The target was a bacterial SnoaL-like protein.

Target sequence: MAVDLSKLSNPKVKAAITALQNGDLKGWFALFSENVAFYDDGNQVQFNNFFKKAFGHERFISIDAVEDNGLSVYGDFHSDQWGDFKTVFKFQIDKSGKISRLDIGQAYESGV

Starting nanobody, numbered sequentially along its chain: EVQLVESGGGLVQPGGSLTLSCAASGFTGTFSYMAWYRQAPGKKRELVAGIARGGYTNYMDSVKGRFTISRDNAKNSVYLQMNSLRAEDTAVYYCAASEGFGDPDDAYWGQGTLVTVSS

Computed backbone of the complex, before any changes:
């Protein structure tokens, strides 16, 4: 399913979302630091186990907005288990160029 | 321990209405996601409607405009208002809830409540 990713301006974020949309789990993990901090709706979760189970089952169905200098991605997000929700992915990138933190969750009122 | 208990099922004629309820016990937080599933005899379980903590909802196509999901976060309860019921809505309806998005092994499930739509 082709989703328009043209709003994604940060190269690392675009690479990450592209890997997610294509089910490229190895490409996804390669973009993240070894000790990435991962939060799902405010709860710290083990990153590797989460995404091993999520890939193929969860994906954006639209990219609605990008904020925070390309690091916050808002859109409609599909979960096979929970349905479609307004969702945000918030990335932090360290000095080495690796993603060191990812927060995913429901898109509440104003993002940041 | 966390338990989800559904209620409100029953026998109803085509065109009728039912309200399903699901109450959680043993959980002190607010679930991130709650949903209703259904399973008809001989068929696979399917997602009927979902609702996030923030109130965003989604529905399978065949129930849009007829069913309404809602939740009461203070009670950790989820509801399904079913209107204009049809024979194909006959199924056991299951409540599901999770603290997180995208880890299906962490979901909690109820035992189900039977809805029969028959003249």
């Amino acid at each position: 399913m082709a989703v328009d990713l043209s709003k994604l301006s940060n190269p690392k974020v675009k690479a990450a979302i592209t890997a997610l949309q294509n089910g490229d789990l190895k490409g996804w993990f390669a973009l993240f630091s070894e000790n990435v901090a991962f939060y799902d709706d405010g709860n710290q979760v083990q990153f590797n186990n989460f995404f091993k189970k999520a890939f193929g089952h969860e994906r954006f169905i639209s990219i609605d907005a990008v904020e925070d200098n390309g690091l916050s991605v808002y859109g409609d997000f599909h979960s096979d288990q929970w349905g479609d929700f307004k969702t945000v992915f918030k990335f932090q990138i360290d000095k080495s160029g690796k993603i060191s933190r990812l927060d995913i969750g429901q898109a509440y009122e104003s993002g940041v | 321990e966390v338990q989800l208990v559904e209620s409100g099922g029953g026998l109803v004629q085509p065109g009728g209405s039912l309200t399903l309820s699901c109450a959680a016990s043993g959980f002190t937080g607010t679930f991130s996601y709650m949903a209703w599933y259904r399973q008809a005899p001989g068929k696979k379980r399917e997602l009927v409607a979902g609702i996030a903590r923030g109130g965003y909802t989604n529905y399978m196509d065949s129930v849009k405009g007829r069913f309404t999901i809602s939740r009461d976060n203070a009670k950790n309860s989820v509801y399904l208002q079913m209107n204009s019921l049809r024979a194909e809505d006959t199924a056991v309806y299951y409540c599901a809830a999770s603290e997180g998005f995208g880890d299906p092994d962490d979901a909690y499930w109820g035992q189900g409540t039977l809805v029969t739509v028959s003249s």

All structures and binding outcomes described here were computed, not measured.

Following Y33Q and G102R, the nanobody was predicted to bind more weakly than the starting design, which served as the reference. Neither version could be placed reliably on the target, so no contacts explained the effect of these CDR1 and CDR3 changes.

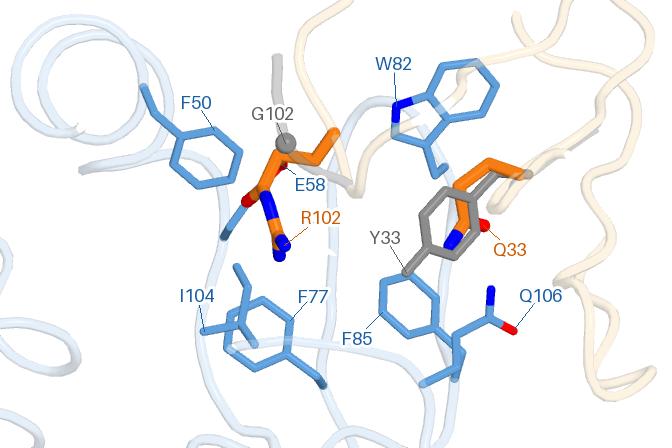
Binder changes G102R and Y33Q near target F50, E58, W82 and F85, with old side chains gray, new ones orange and target residues blue. Throughout, dashed lines are the polar contacts of just the one model drawn; a bond that most other predictions lack is treated as absent in the text.

With Y33N in CDR1, T57I in CDR2 and A97I in CDR3, modelled binding moved downward from the reference. The binding geometry remained uncertain, and the decline could not be assigned to any one change.

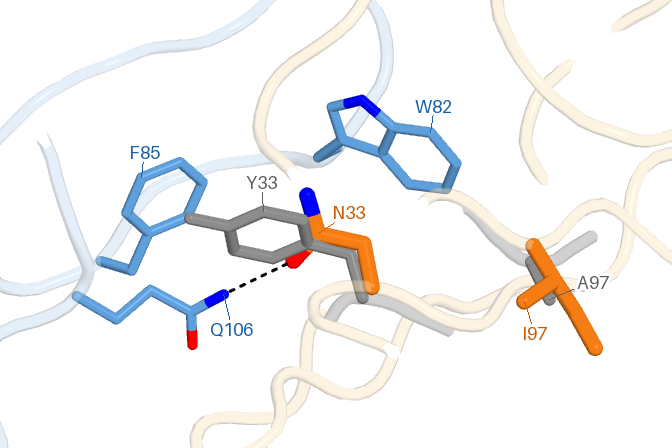
Y33N and A97I with target W82, F85 and Q106.

The computed verdict on M34E, A52K and F101R was reduced binding. Each CDR exchanged a nonpolar side chain for a charged one, which is costly to bury, but there was no dependable structure to support that explanation.

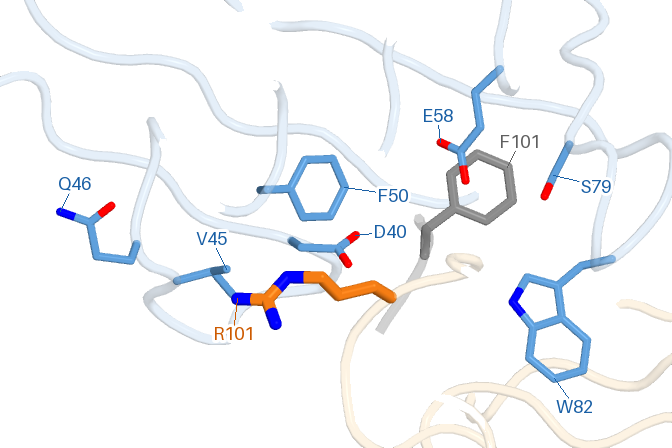
F101R with target D40, F50, E58 and W82.

G50Y and T57I, applied to CDR2, yielded a looser predicted binder. Both added hydrophobic bulk, but their contacts were unresolved, and the starting design remained the reference.

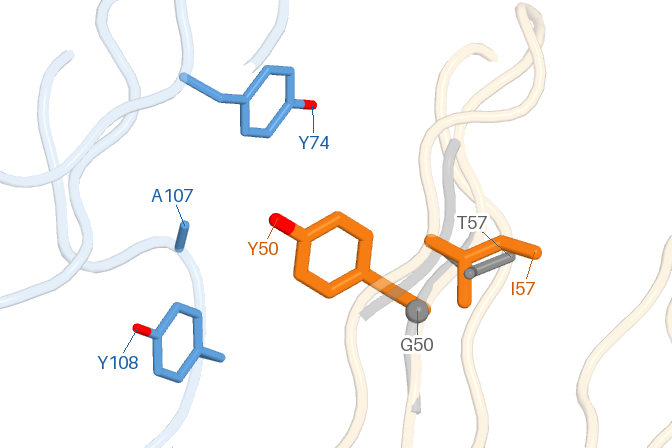
G50Y and T57I near target Y74, A107 and Y108, with the old binder overlaid on the new pose.

Y56D in CDR2 and G102M in CDR3 made for a far better binder in the model. The complex now had a well-defined arrangement. Binder D56 lay against target F85 and hydrogen-bonded to the backbone of target K86, while binder M102 reached target F50, E58, F77 and S79. Methionine plausibly filled a partly aromatic site that glycine could not, although neither change was tested alone. Both were carried into the new reference.

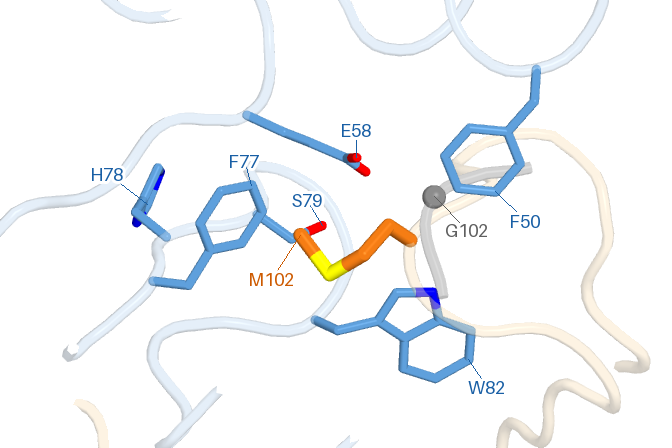
G102M with target F50, E58, F77 and S79.

After the CDR2 changes G50L and N58D, the nanobody was expected to bind far more weakly. In the reference, binder G50 grazed target F85, and binder N58 hydrogen-bonded to the backbone of target W82 and D84. The variant had no reliable placement. Leucine may have crowded the interface, and aspartate lacks the hydrogen-bond donor of the asparagine side chain.

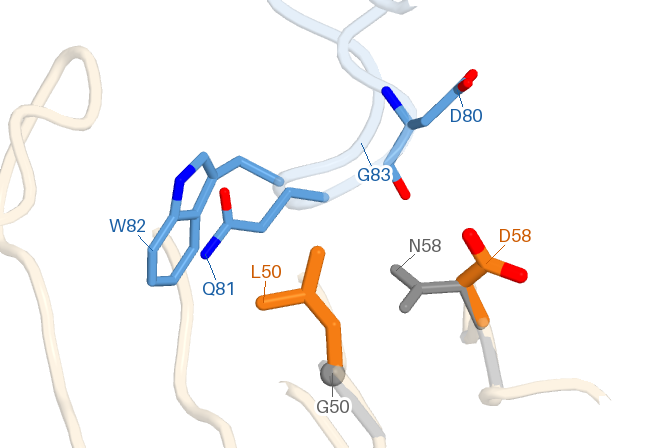
N58D and G50L near target Q81, W82 and G83, with the old binder overlaid on the new pose.

Predicted binding fell far below the reference with R53S, G54R and N58L. These CDR2 positions had supplied a salt bridge from binder R53 to target D41, backbone hydrogen bonds to target Q106, and the hydrogen bonds of binder N58. The new contacts were uncertain, but serine could not form the salt bridge, nor leucine the side-chain hydrogen bonds.

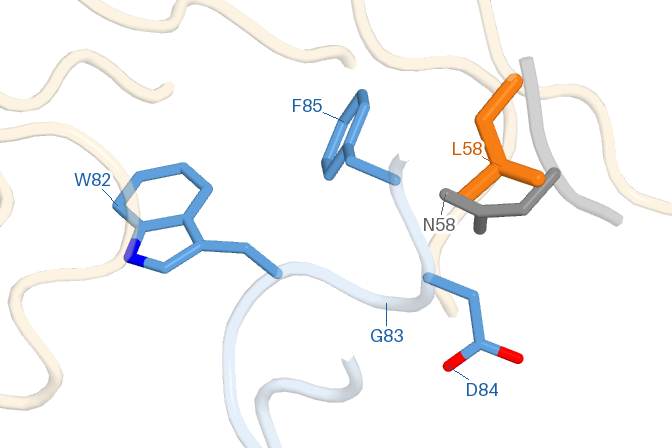
N58L with target W82, G83, D84 and F85.

For Y33A, G54D and F101Y, the predicted verdict was greatly reduced binding. Binder Y33 had rested on target W82 and F85, and binder F101 on target T87 and I104. Alanine probably left the aromatic pair poorly covered, though the model settled on no clear complex and the other changes may have contributed.

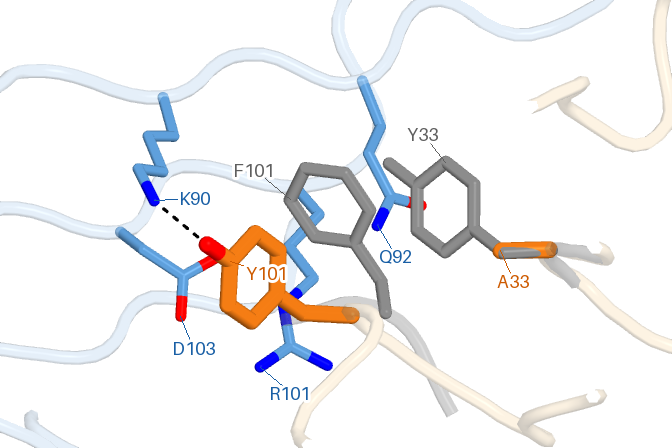
F101Y and Y33A near target K90, Q92 and R101, with the old binder overlaid on the new pose.

A35G, G50Y and R53I yielded a much looser computed binder, whose position on the target was uncertain. The changes removed the methyl group that met target W82, put a large ring where glycine had skirted target F85, and deleted the charge paired with target D41. Any of these could have mattered.

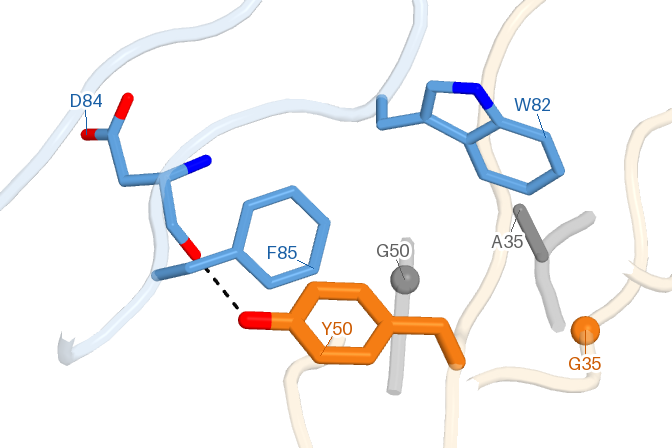
G50Y and A35G with target W82, D84 and F85.

G50R and T57D made for a far worse predicted binder. Both original residues had only brushed target F85, with binder T57 also close to target D84. No trustworthy structure emerged, so crowding by arginine and repulsion between the aspartates remained conjectures.

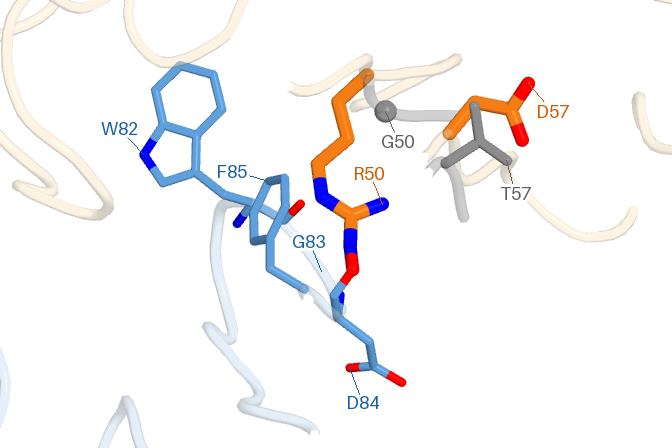
G50R and T57D with target W82, D84 and F85.

Following G50L and F101Y, the nanobody bound far more weakly in the model and lacked a defined orientation. Leucine may not have fitted beside target F85, or the added hydroxyl may have disturbed packing against target T87 and I104. Every variant that enlarged binder G50 had fared worse, though always alongside other changes. The reference still carried only Y56D and G102M.

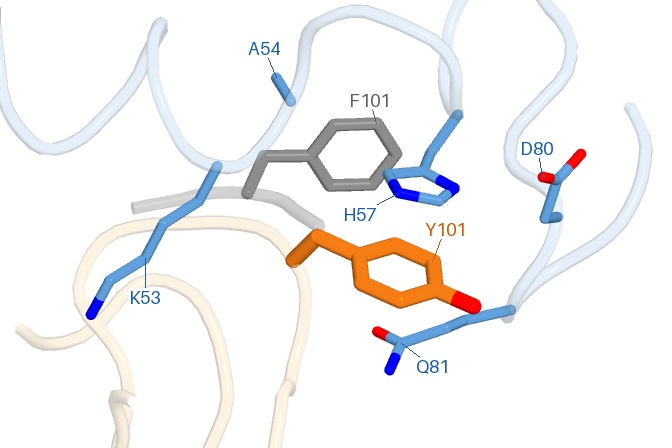
F101Y near target K53, A54, H57 and Q81, with the old binder overlaid on the new pose.

With Y33L and F101W, modelled binding moved sharply upward. Binder L33 covered target W82 and F85 as tyrosine had, suggesting that an aliphatic side chain sufficed. Binder W101 kept the backbone hydrogen bond to target D40, no longer met target I104, and lay against target F85, T87, G105 and Q106. It also hydrogen-bonded to target T87 and the G105 backbone.

Elsewhere, binder R53 gained a salt bridge to target E109 and binder P104 met target F50, although binder D103 approached the like charge of target D40. The gain could not be divided between the two changes, and both entered the reference.

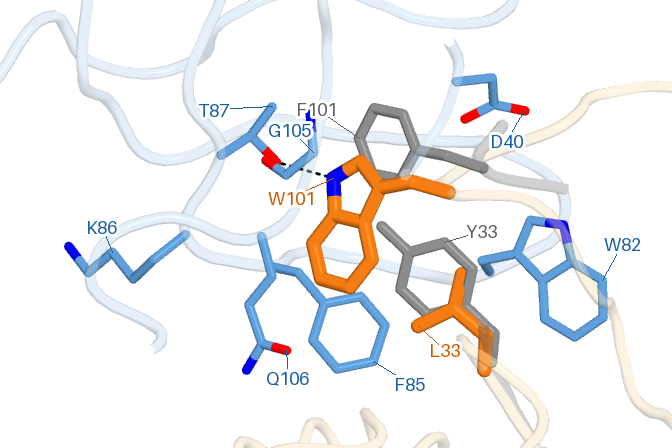
F101W and Y33L with target D40, W82, F85, T87 and G105.

The computed verdict on R53L, W101F and M102F was reduced binding. Binder L53 gave up the salt bridges to target D41 and E109 and only grazed target Q106. Binder F101 retained the packing of tryptophan without its side-chain hydrogen bonds, while binder F102 added contacts with target W82 and T87. The polar losses may have outweighed the added packing.

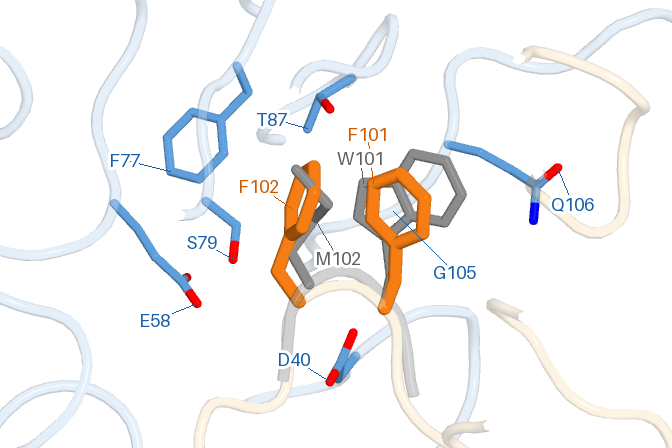
W101F and M102F with target D40, F77, S79 and T87.

T57R and W101S yielded a far looser binder in the prediction. Binder position 57 stayed at the margin of the interface. Binder S101 added a hydrogen bond to target D40 but no longer reached target F85, T87 or G105, and binder G54 lost its bond to target Q106. A small polar residue apparently could not replace the broad surface of the ring.

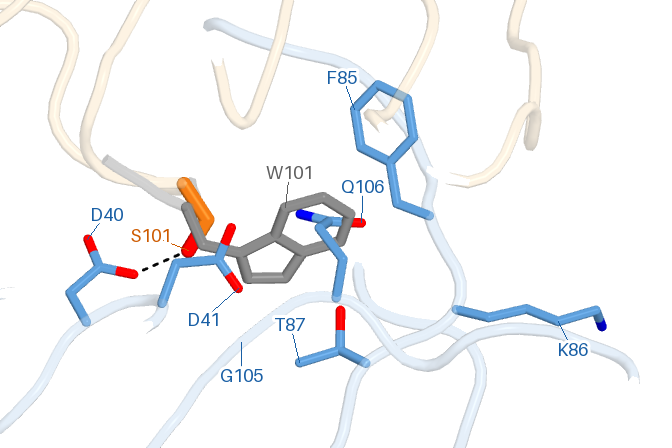
W101S with target D40, F85, T87 and G105.

L33Q and W101L made for a much worse modelled binder. Binder Q33 still touched target W82 but not F85, and binder L101 lost the contact with target T87 and the hydrogen bond to target G105. Binder A52 and N58 also came away from target F85, suggesting that this aromatic residue was less well enclosed.

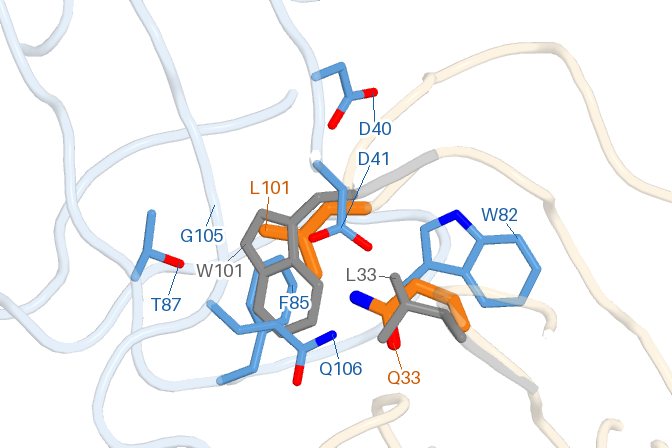
W101L and L33Q with target W82, F85, T87 and G105.

After G54R and W101Q, the nanobody was predicted to bind far more weakly. Binder R54 met target Y108 but lacked the backbone bond that glycine had made to target Q106. Binder Q101 kept only the backbone bond to target D40. New contacts from binder S32 and A52 to target Q106 seemingly did not compensate.

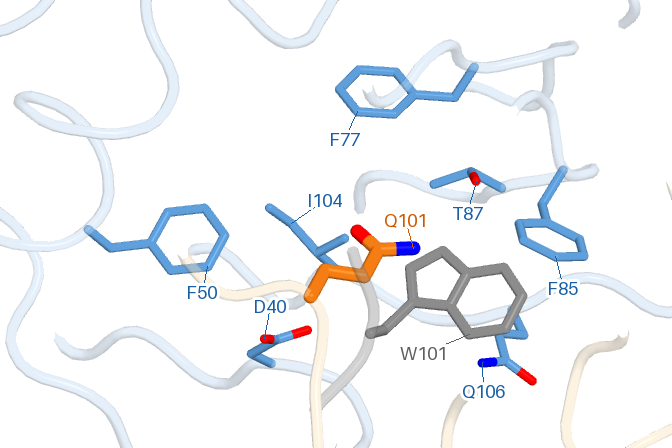
W101Q with target D40, F85, T87 and Q106.

Relative to the reference, computed binding moved downward with G54S and W101L. Binder S54 preserved the backbone bond to target Q106 and added a side-chain bond to it. Binder L101 met target D41, G105 and Q106 but not F85 or T87, again suggesting that leucine covered this surface less well than an aromatic ring.

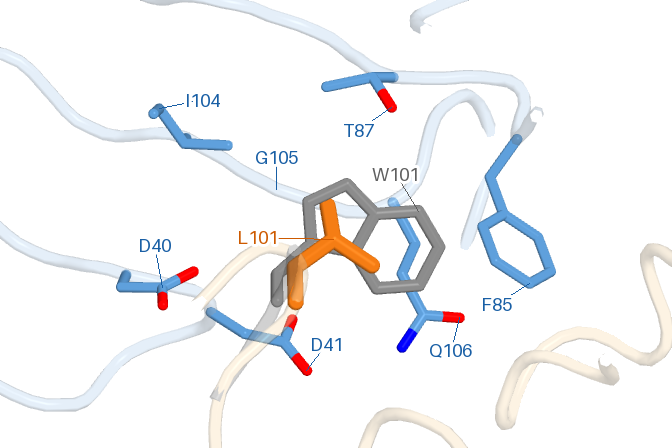
W101L with target D41, F85, T87 and Q106.

The predicted verdict on A52V and M102V was greatly reduced binding. Binder V52 kept its contact with target F85 and added Q106, whereas the shorter binder V102 held target F77 and S79 but exchanged F85 for E58. The salt bridge to target E109 also disappeared. These modest shifts did not fully explain so large a decline, although branching close to the backbone may have fitted poorly.

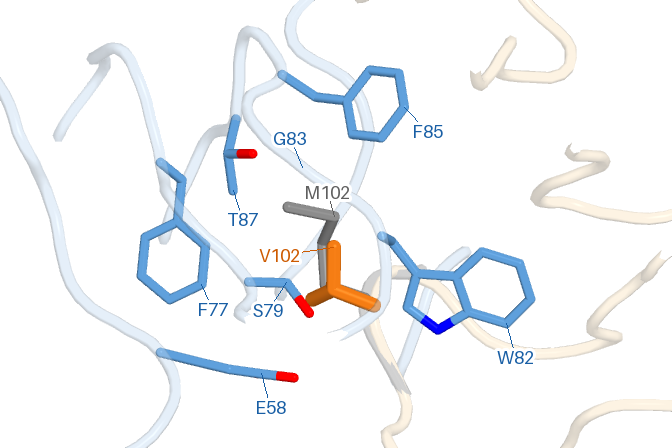
M102V with target E58, F77, S79 and F85.

W101F, M102L and D105G, applied to CDR3, yielded a tighter predicted binder, which became the reference. Binder F101 lost the side-chain hydrogen bonds of tryptophan but kept its packing and added target D41. Binder L102 stayed against target F77 and F85 while leaving S79. Binder G105 traded a salt bridge with target K53 for a backbone hydrogen bond to target Q81. Leucine may have fitted more neatly, or glycine may have relaxed the loop, but no change was isolated.

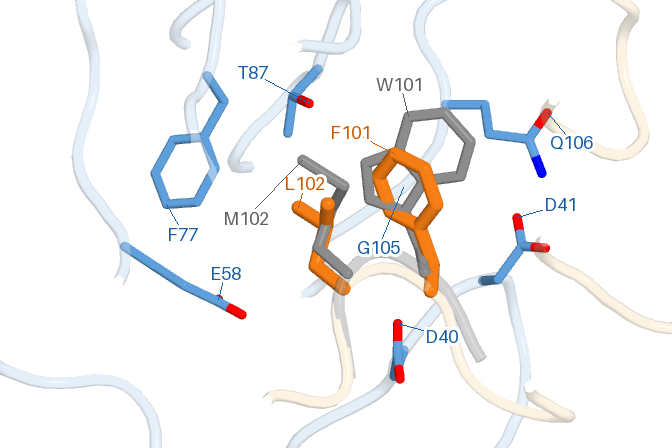
W101F and M102L with target D40, D41, F77 and T87.

This variant ranked best overall and was predicted to bind far better than the start, from which it differed by Y33L, Y56D, G102L and D105G.

Final sequence: EVQLVESGGGLVQPGGSLTLSCAASGFTGTFSLMAWYRQAPGKKRELVAGIARGGDTNYMDSVKGRFTISRDNAKNSVYLQMNSLRAEDTAVYYCAASEGFLDPGDAYWGQGTLVTVSS

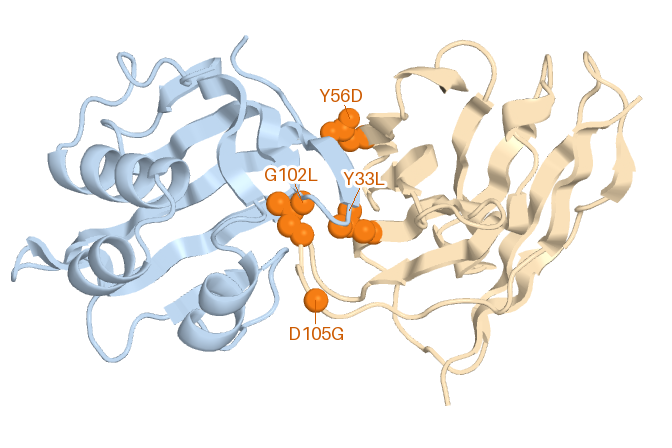
The final complex, with the target pale blue, the binder pale orange and side chains that differ from the start as orange spheres.

Overall, the predictions favored nonpolar cover for target W82 and F85. Binder L33 touched both, supported by binder A35, L47, A96 and A107 around the tryptophan and binder A52 at the phenylalanine. In CDR3, they favored phenylalanine or tryptophan at position 101, against target T87, G105 and Q106, and leucine or methionine at position 102, beside target F77. The preferred polar contacts joined binder R53 to target D41, the binder G54 backbone to target Q106, and binder D56, N58 and G105 to the target backbone.

The predictions disfavored binders with bulk at position 50, alanine or an amide at 33, valines at 52 and 102, a charge at 54, or replacements for R53 or N58. Serine, glutamine, leucine and tyrosine at binder position 101 also appeared only in poorer variants. Because every round combined changes, these preferences were inferences from the series as a whole.